The nanobody covered a surface of the target where helical side chains lay beside a set of strands and a long loop, presenting aromatic and methionine residues bordered by charged groups and backbone. The target was a SEC-C motif-containing protein from Actinomycetes, possibly a single domain of it.

Target sequence: MHRGEETAETAVRLMRSRFSAFAVEDEAYLLATWHPATRPERIGFDDGTRWTRLEVVRTEGGGPEDDRGLVEFRAHYLAGTEPGEMHEVSRFVRHDGRWVYVRGKVS

Starting nanobody sequence: QVQLVESGGALVQPGGSLRLSCAASGFLSSVLFLRWYRQAPGKEREWVAGMVVKDDRTSYEDSVKGRFTISRDDARNTVYLQMNSLKPEDTAVYYCNVAGFISYWGQGTQVTVSS

This is the structural model for those sequences.
């Protein structure tokens, strides 16, 4: 998924593209794919964390014909040299014809 | 918008104790790490203590080990730093940091250790 040229067809594809954007610290892409009601003004990235792999666990909705979706995933990281994972369920909706991120809940 | 607000900073004598609090307002998304940093006048901000939220594993900068303890109260959405055996070199503005995909910072609370 290229920044600014195409939009994701599904919530899962959007989640994968946003994970890549966190990994390369692409603030513009992240803000552009964030629901306006929950979007922060600026994004602070954590210097001590390197995001390495996204493992999708399950989805609910989020398909090409849907307007809502949930994506449950494990995001793998290195904190320095120490590996870890973050387990989250992220909510997505279609806003002005595009999938956007709303908010997530870590479990 | 998410806000972190530190409190509990004060003027205290060497050997004294303080407990700092960091209260979060709003819903924090994707929280993985809880941390305390400090910045003394004319110096760069330095990491002091951290906690991994998933398993409550803690870590500390060498100069504070055994004296400082990071903890949390999930029901109150609050992070703490218990500081014992305070020394003049602990004088600094203390900052709360909450991080995951996004890193949030508080505005800081002043701790002064002086006789």
């Amino acid at each position: 998924m290229h920044r600014g040229e195409e939009t994701a067809e599904t919530a899962v594809r959007l989640m994968r593209s946003r994970f890549s954007a966190f990994a390369v610290e692409d603030e513009a892409y992240l803000l552009a794919t964030w629901h306006p009601a929950t979007r922060p003004e600026r994004i602070g990235f954590d210097d001590g964390t390197r995001w390495t792999r996204l493992e999708v666990v399950r989805t609910e909705g989020g398909g090409p014909e849907d307007d809502r979706g949930l994506v449950e995933f494990r995001a793998h990281y290195l904190a320095g040299t120490e590996p870890g994972e973050m387990h989250e369920v992220s909510r997505f909706v279609r806003h002005d014809g595009r999938w956007v991120y709303v908010r997530g809940k870590v479990s | 918008q998410v806000q972190l607000v530190e409190s509990g900073g004060a003027l205290v004598q060497p050997g004294g104790s303080l407990r700092l609090s960091c209260a979060a307002s709003g819903f924090l998304s994707s929280v993985l790490f809880l941390r305390w940093y400090r910045q003394a006048p004319g110096k760069e901000r330095e990491w002091v203590a951290g906690m991994v939220v998933k398993d409550d594993r803690t870590s500390y900068e060498d100069s504070v080990k055994g004296r400082f303890t990071i903890s949390r109260d999930d029901a109150r959405n609050t992070v703490y730093l218990q500081m014992n055996s305070l020394k003049p070199e602990d004088t600094a503005v203390y900052y709360c940091n909450v991080a995951g995909f996004i890193s949030y910072w508080g505005q800081g609370t002043q701790v002064t250790v002086s006789s």

Residues were numbered sequentially along each chain, not by an antibody scheme. Every structure and binding outcome came from prediction, and nothing was measured.

In the starting model, the nanobody's CDR1 lay along target Y77, M86, E88 and G104, and its R35 formed a salt bridge with target D46. From CDR3, F101 sat among target F19, F22, W51, F73, A75 and M86, I102 touched target W34 and I43, and S103 paired with the backbone of target G44. Each mutant was made from, and compared with, the best design so far, called the incumbent.

F27→Y + L32→N, both in CDR1, was predicted to strengthen binding. Where F27 had only grazed target R103, tyrosine rested against it and hydrogen-bonded to the backbone of target G104. N32 kept the leucine's contact with target M86 and exchanged packing on Y77 for a hydrogen bond. Either new polar contact could have helped, and both replacements were carried forward.

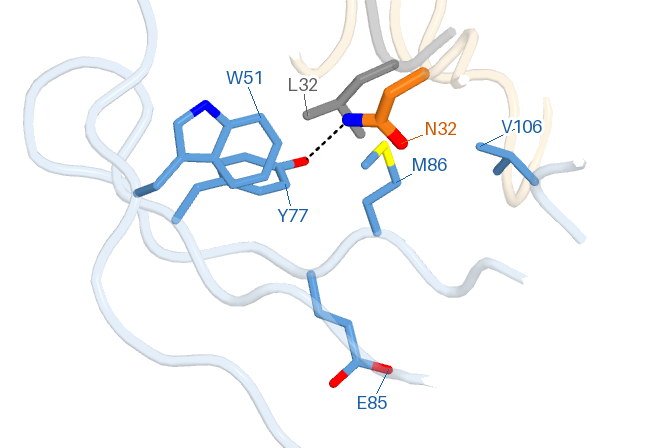
L32→N near target Y77 and M86, with the old side chain gray, the new one orange and target residues blue. The close-ups each come from a single predicted structure, whose polar contacts are dashed; some don't hold up in repeat predictions, and the text doesn't count them.

The mutant F33→Y + F101→V was far less likely to bind, by the model, and yielded no reliable pose. Binder F33 had leaned on target Y77, while F101 had filled the hydrophobic pocket lined by target M15, F19, F22, W51 and their neighbours. Valine would leave much of that space empty, the likelier cause, although the added hydroxyl at position 33 was not tested alone.

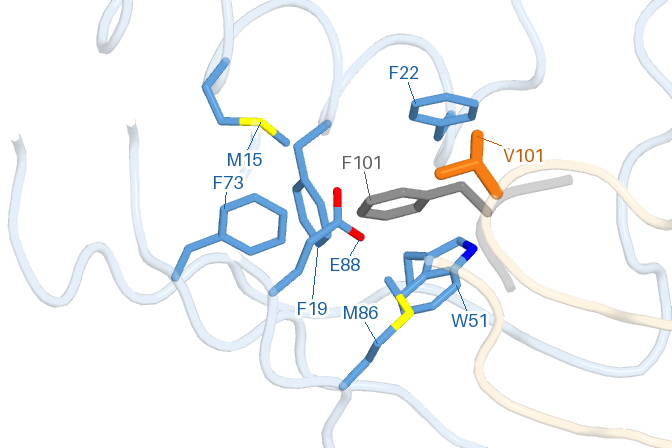
F101→V laid onto the earlier pose, among target F19, F22, W51 and F73.

With S30→K + I102→V + S103→M, predicted binding weakened sharply, and the nanobody could not be placed with confidence. S30 had hydrogen-bonded to target E88 and G104, I102 had touched target W34, and S103 had lain against target G44 and D46. Long side chains in place of two closely fitted serines may have crowded the interface, but the three effects could not be separated.

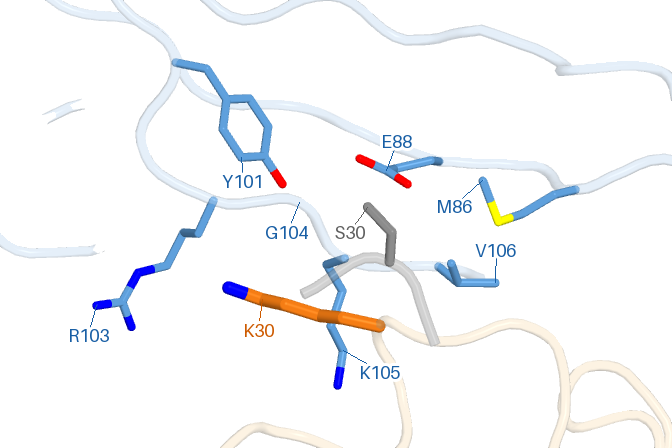
S30→K laid onto the earlier pose, near target M86, E88 and G104.

S29→D + L34→A made the nanobody more likely to bind, by the model, and this mutant became the incumbent. D29 retained the serine's hydrogen bonds to target Y101 and the G104 backbone, and also packed against Y101. Binder position 34 had no persistent target contact before or after, and a salt bridge from binder K54 to target E85 disappeared. These modest changes did not clearly explain the gain.

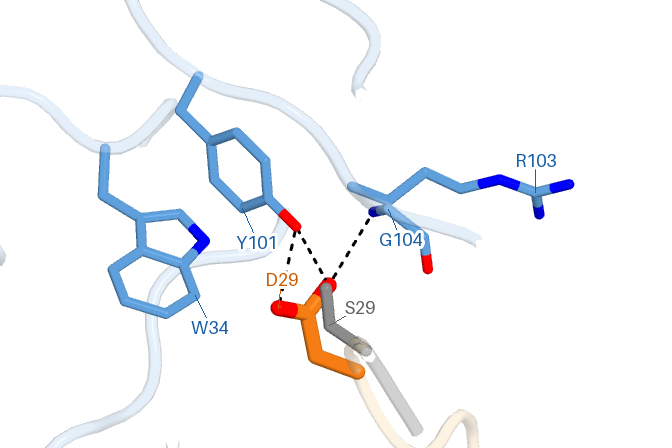
S29→D beside target Y101, R103 and G104.

N32→S + I102→F was predicted to weaken binding greatly. The shorter S32 still touched target M86 but no longer hydrogen-bonded to Y77. F102 added target F22 to the isoleucine's contact with W34, so extra hydrophobic contact did not rescue the pair. The lost bond, an awkward fit of the ring, or both may have been responsible.

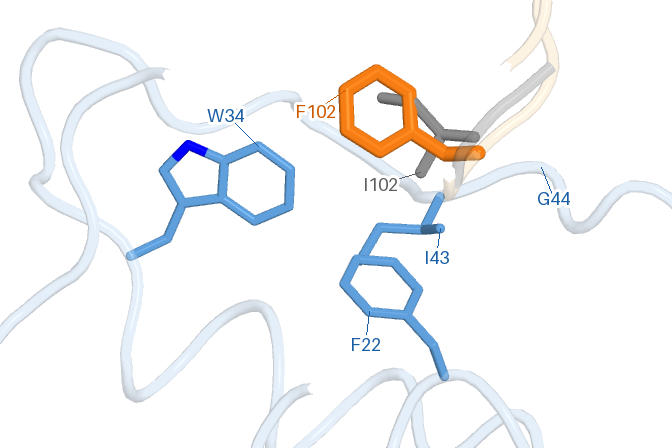
I102→F near target F22, W34 and I43.

The CDR1 mutant S30→T + N32→F + F33→H was predicted to strengthen binding and replaced the incumbent. F32 gave up the hydrogen bond to target Y77 but packed across Y77, M86 and V106, while H33 both touched Y77 and hydrogen-bonded to it. T30 left target M86 and E88 to rest on G104. Binder D29 moved from target Y101 and G104 to lie against K105 and pair with the V106 backbone, and binder I102 reached target F22. The loop appeared to gain a broader hydrophobic footing while keeping a polar link to Y77, though no single replacement could be credited.

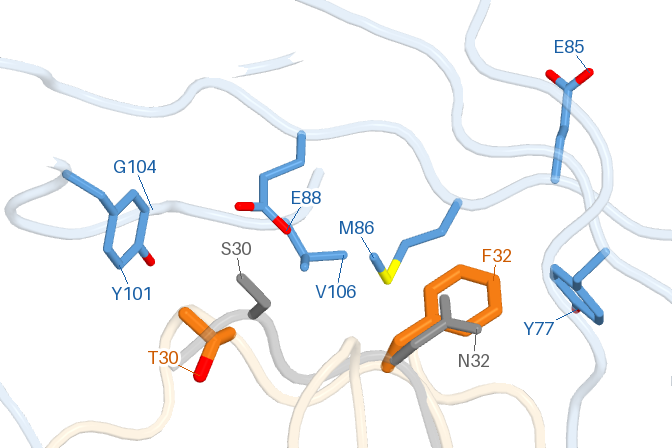
N32→F and S30→T near target Y77, M86, E88, G104 and V106.

For G100→Y + S103→G in CDR3, the model gave a much lower likelihood of binding and no dependable pose. G100 had made only glancing contact with target D46, W51 and M86, but there may have been no room there for a ring. Glycine at 103 could in principle keep the backbone bond to target G44, yet it removed the side chain beside D46 and may have loosened the loop.

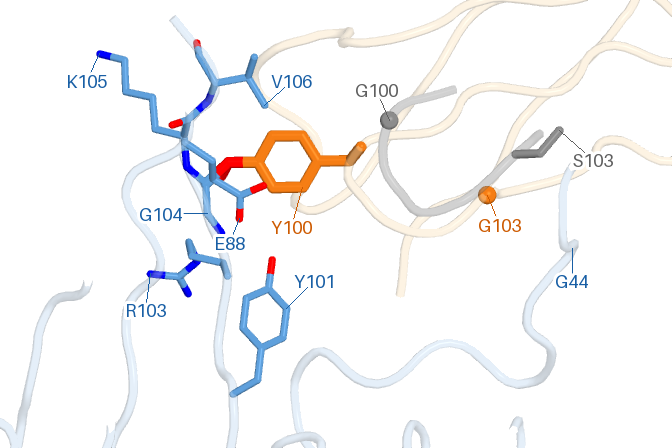
G100→Y and S103→G, shown with target G44, E88 and G104.

T30→S + F32→L was less likely to bind, by the model. S30 regained its hydrogen bonds to target E88 and G104, and binder D29 returned to target Y101 and G104, abandoning K105 and V106. L32 touched target Y77 and M86 but fell short of V106. The restored hydrogen bonds apparently did not compensate for the lost hold around V106.

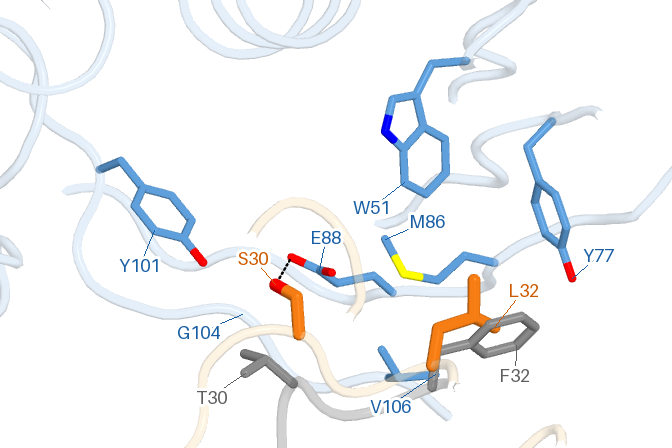
F32→L and T30→S near target Y77, M86, E88 and V106.

D29→G + G100→Y brought a large predicted weakening, with no credible complex. D29 had lain against target K105 and paired with the V106 backbone, an arrangement that a flexible glycine might hold poorly. Tyrosine at binder position 100 had now accompanied the loss of the pose with two different partners, which pointed towards crowding there.

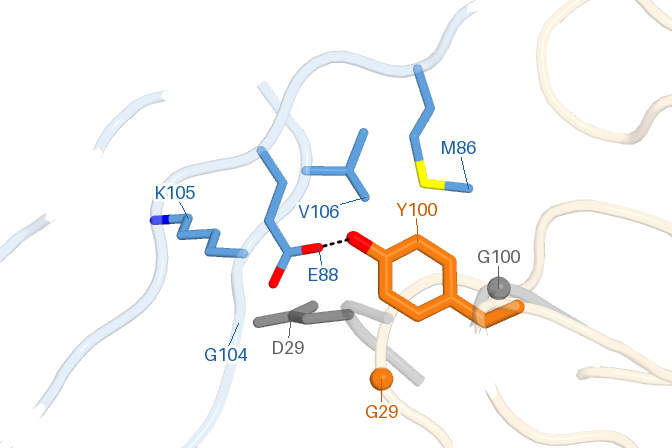
G100→Y and D29→G, shown with target M86, K105 and V106.

Binding was predicted to be much weaker with V31→W + A99→H. Neither larger side chain found a new partner: W31 merely brushed target V106, as valine had, and H99 touched target D46, as alanine had. Meanwhile binder Y27 and D29 lost their hydrogen bonds to target G104 and V106, and H33 ceased to pack on target Y77. The added bulk seemed to have unsettled CDR1.

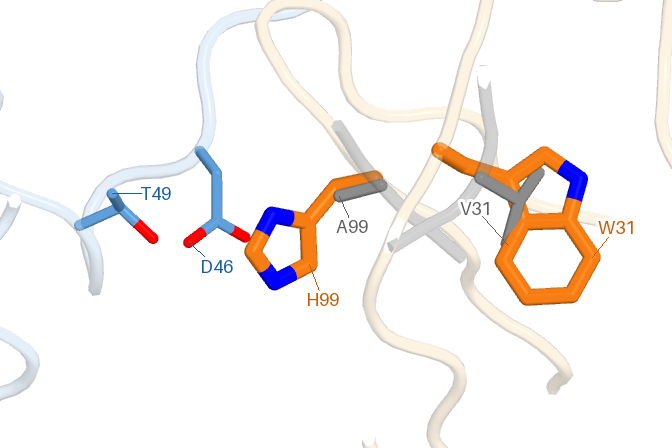
A99→H and V31→W, shown with target D46 and T49.

Y27→S + R57→F left predicted binding essentially unchanged, and the incumbent stayed. Serine lost the tyrosine's contacts with target R103 and G104, while position 57 in CDR2 made no lasting contact in either form. Binder D29 gained a salt bridge with target K105, which may have offset the loss. The tyrosine therefore appeared dispensable in this setting.

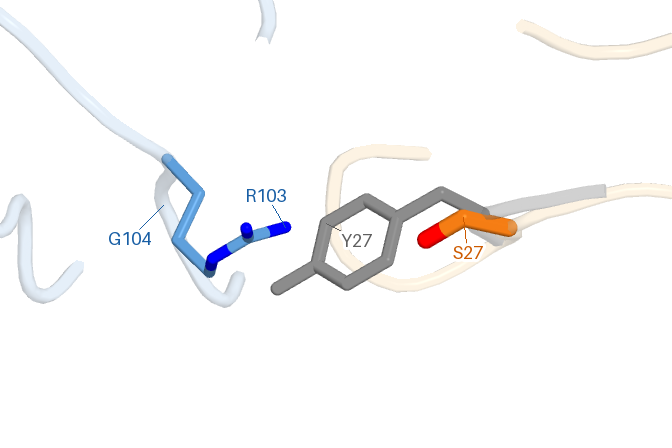
Y27→S near target R103 and G104.

The mutant D29→S + F32→L was far less likely to bind, by the model. S29 kept neither of the aspartate's contacts with target K105 and V106. L32 touched target W51, Y77 and M86 but again missed V106. Binder T30 moved from target G104 to M86 and E88, and binder F101 lost target M15. As with the earlier leucine mutant, CDR1 had let go of V106, now without any substitute contact from position 29.

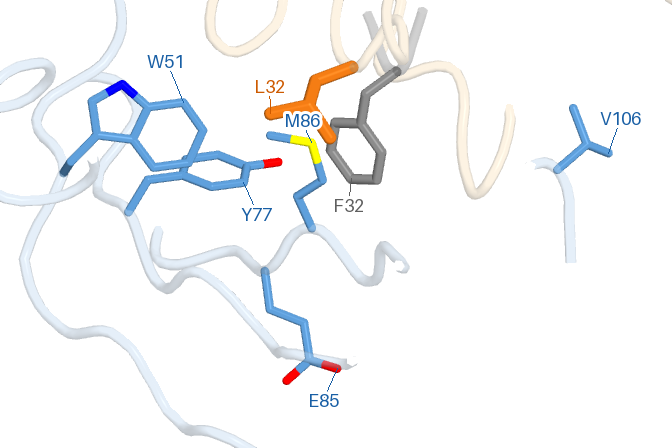
F32→L near target W51, Y77, M86 and V106.

T30→A + S103→T was predicted to weaken binding severely, and the pose shifted. A30 lay against target M86 and E88 instead of G104. T103 preserved the backbone bond to target G44 but lost the contact with D46. Binder D29 came away from target K105 and V106, and H33 stopped packing on target Y77. Either small replacement could have displaced the nanobody.

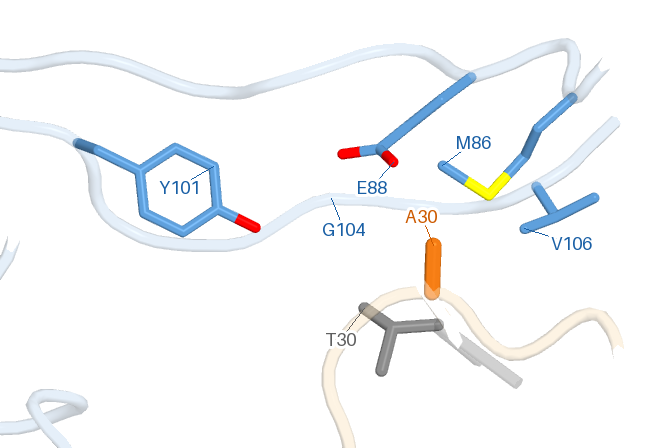
T30→A near target M86, E88 and G104.

G100→S + I102→F sharply lowered the modelled likelihood of binding, and no trustworthy pose emerged. I102 had fitted against target F22, W34 and I43, where a rigid ring may have been too large. Serine added little bulk at position 100, but could have disfavored a backbone shape accessible to glycine. Neither explanation was tested in isolation.

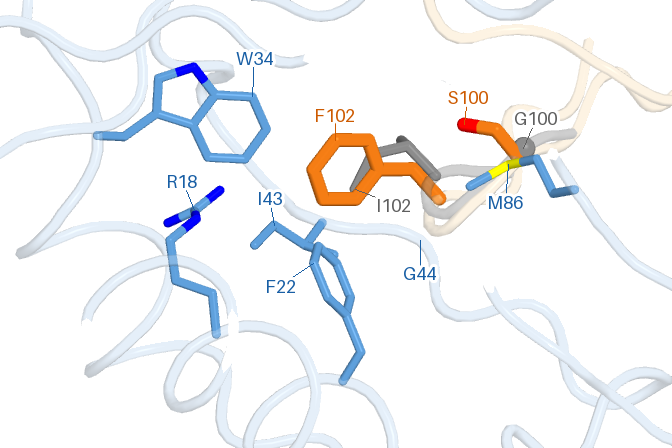
I102→F and G100→S, shown with target F22, W34, I43 and M86.

With R35→N + A99→G + G100→S, the nanobody was much less likely to bind, by the model. The short, neutral N35 lost the salt bridge to target D46, and G99 lost the alanine's contact with the same residue. S100 touched target M86, but binder T30 and H33 no longer packed on target G104 and Y77. Leaving D46 without its charged partner was a plausible cause, although the serine might also have contributed.

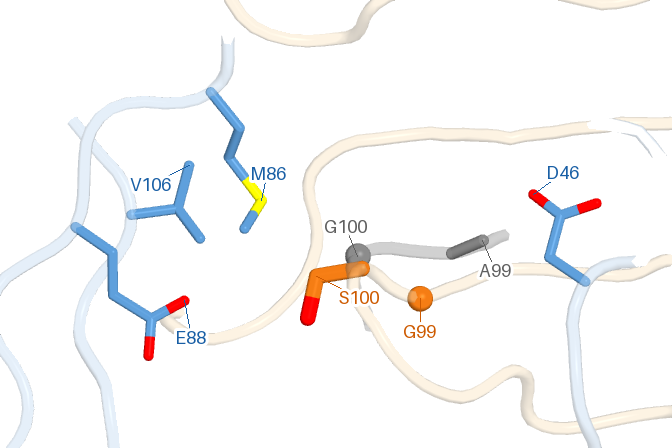
G100→S and A99→G near target D46 and M86.

Y27→F + F32→L produced a steep fall in predicted binding strength. Lacking the hydroxyl, F27 made no stable contact with target R103 or G104, and L32 once more held target Y77 and M86 without V106. Because Y27→S had been tolerated and every F32→L mutant had fared worse, the leucine was the stronger suspect, though these contacts did not account for the size of the fall.

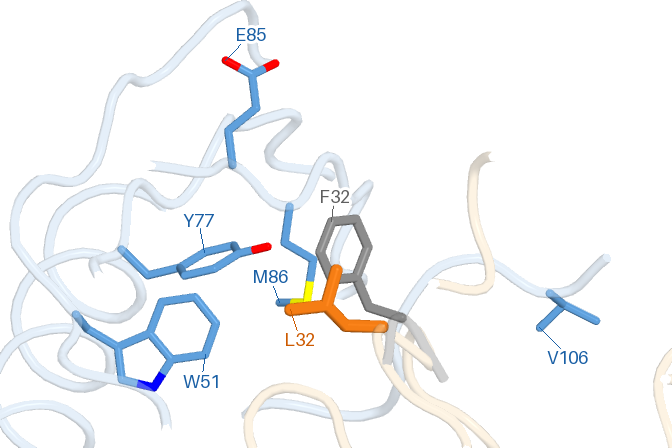
F32→L beside target Y77, M86 and V106.

The best design overall was the incumbent established by S30→T + N32→F + F33→H. Relative to the start it carried F27→Y + S29→D + S30→T + L32→F + F33→H + L34→A, all in CDR1. It was far more likely to bind than the starting nanobody, by the model, and its interface was predicted with confidence.

Final nanobody sequence: QVQLVESGGALVQPGGSLRLSCAASGYLDTVFHARWYRQAPGKEREWVAGMVVKDDRTSYEDSVKGRFTISRDDARNTVYLQMNSLKPEDTAVYYCNVAGFISYWGQGTQVTVSS

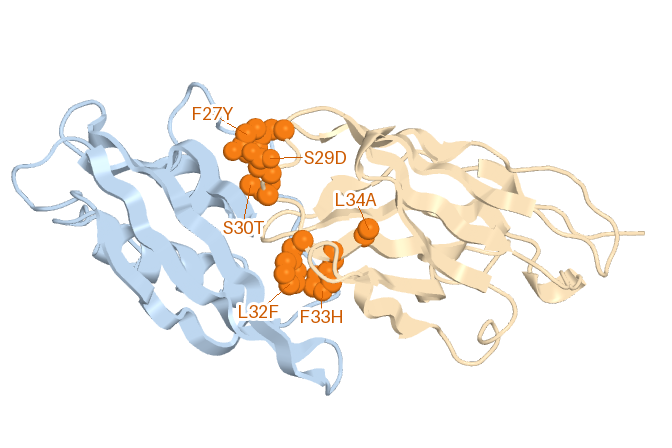
The final complex, with the target pale blue, the nanobody pale orange and side chains that differ from the start as orange spheres.

Since replacements always came in groups, the preferences of individual positions remained inferences. In CDR3, the predictions favored a large aromatic residue, F101, in the target pocket formed by M15, F19, F22, W51, F73, A75 and M86, with the branched I102 against target F22, W34 and I43. They favored small residues on either side, namely A99, G100 and S103, the last pairing with the target G44 backbone. Every mutant that altered this stretch was predicted to bind far more weakly.

In CDR1, the predictions favored a ring at position 32 spanning target Y77, M86 and V106, a polar ring at 33 to hydrogen-bond with target Y77, and a positive charge at 35 for target D46. D29 and T30 suited the target strand from G104 to V106, whereas position 27 tolerated serine. The changes to avoid, by the model, were shrinking binder F32 or F101, adding bulk at positions 31, 99, 100, 102 or 103, and giving up the contacts with target D46 and V106.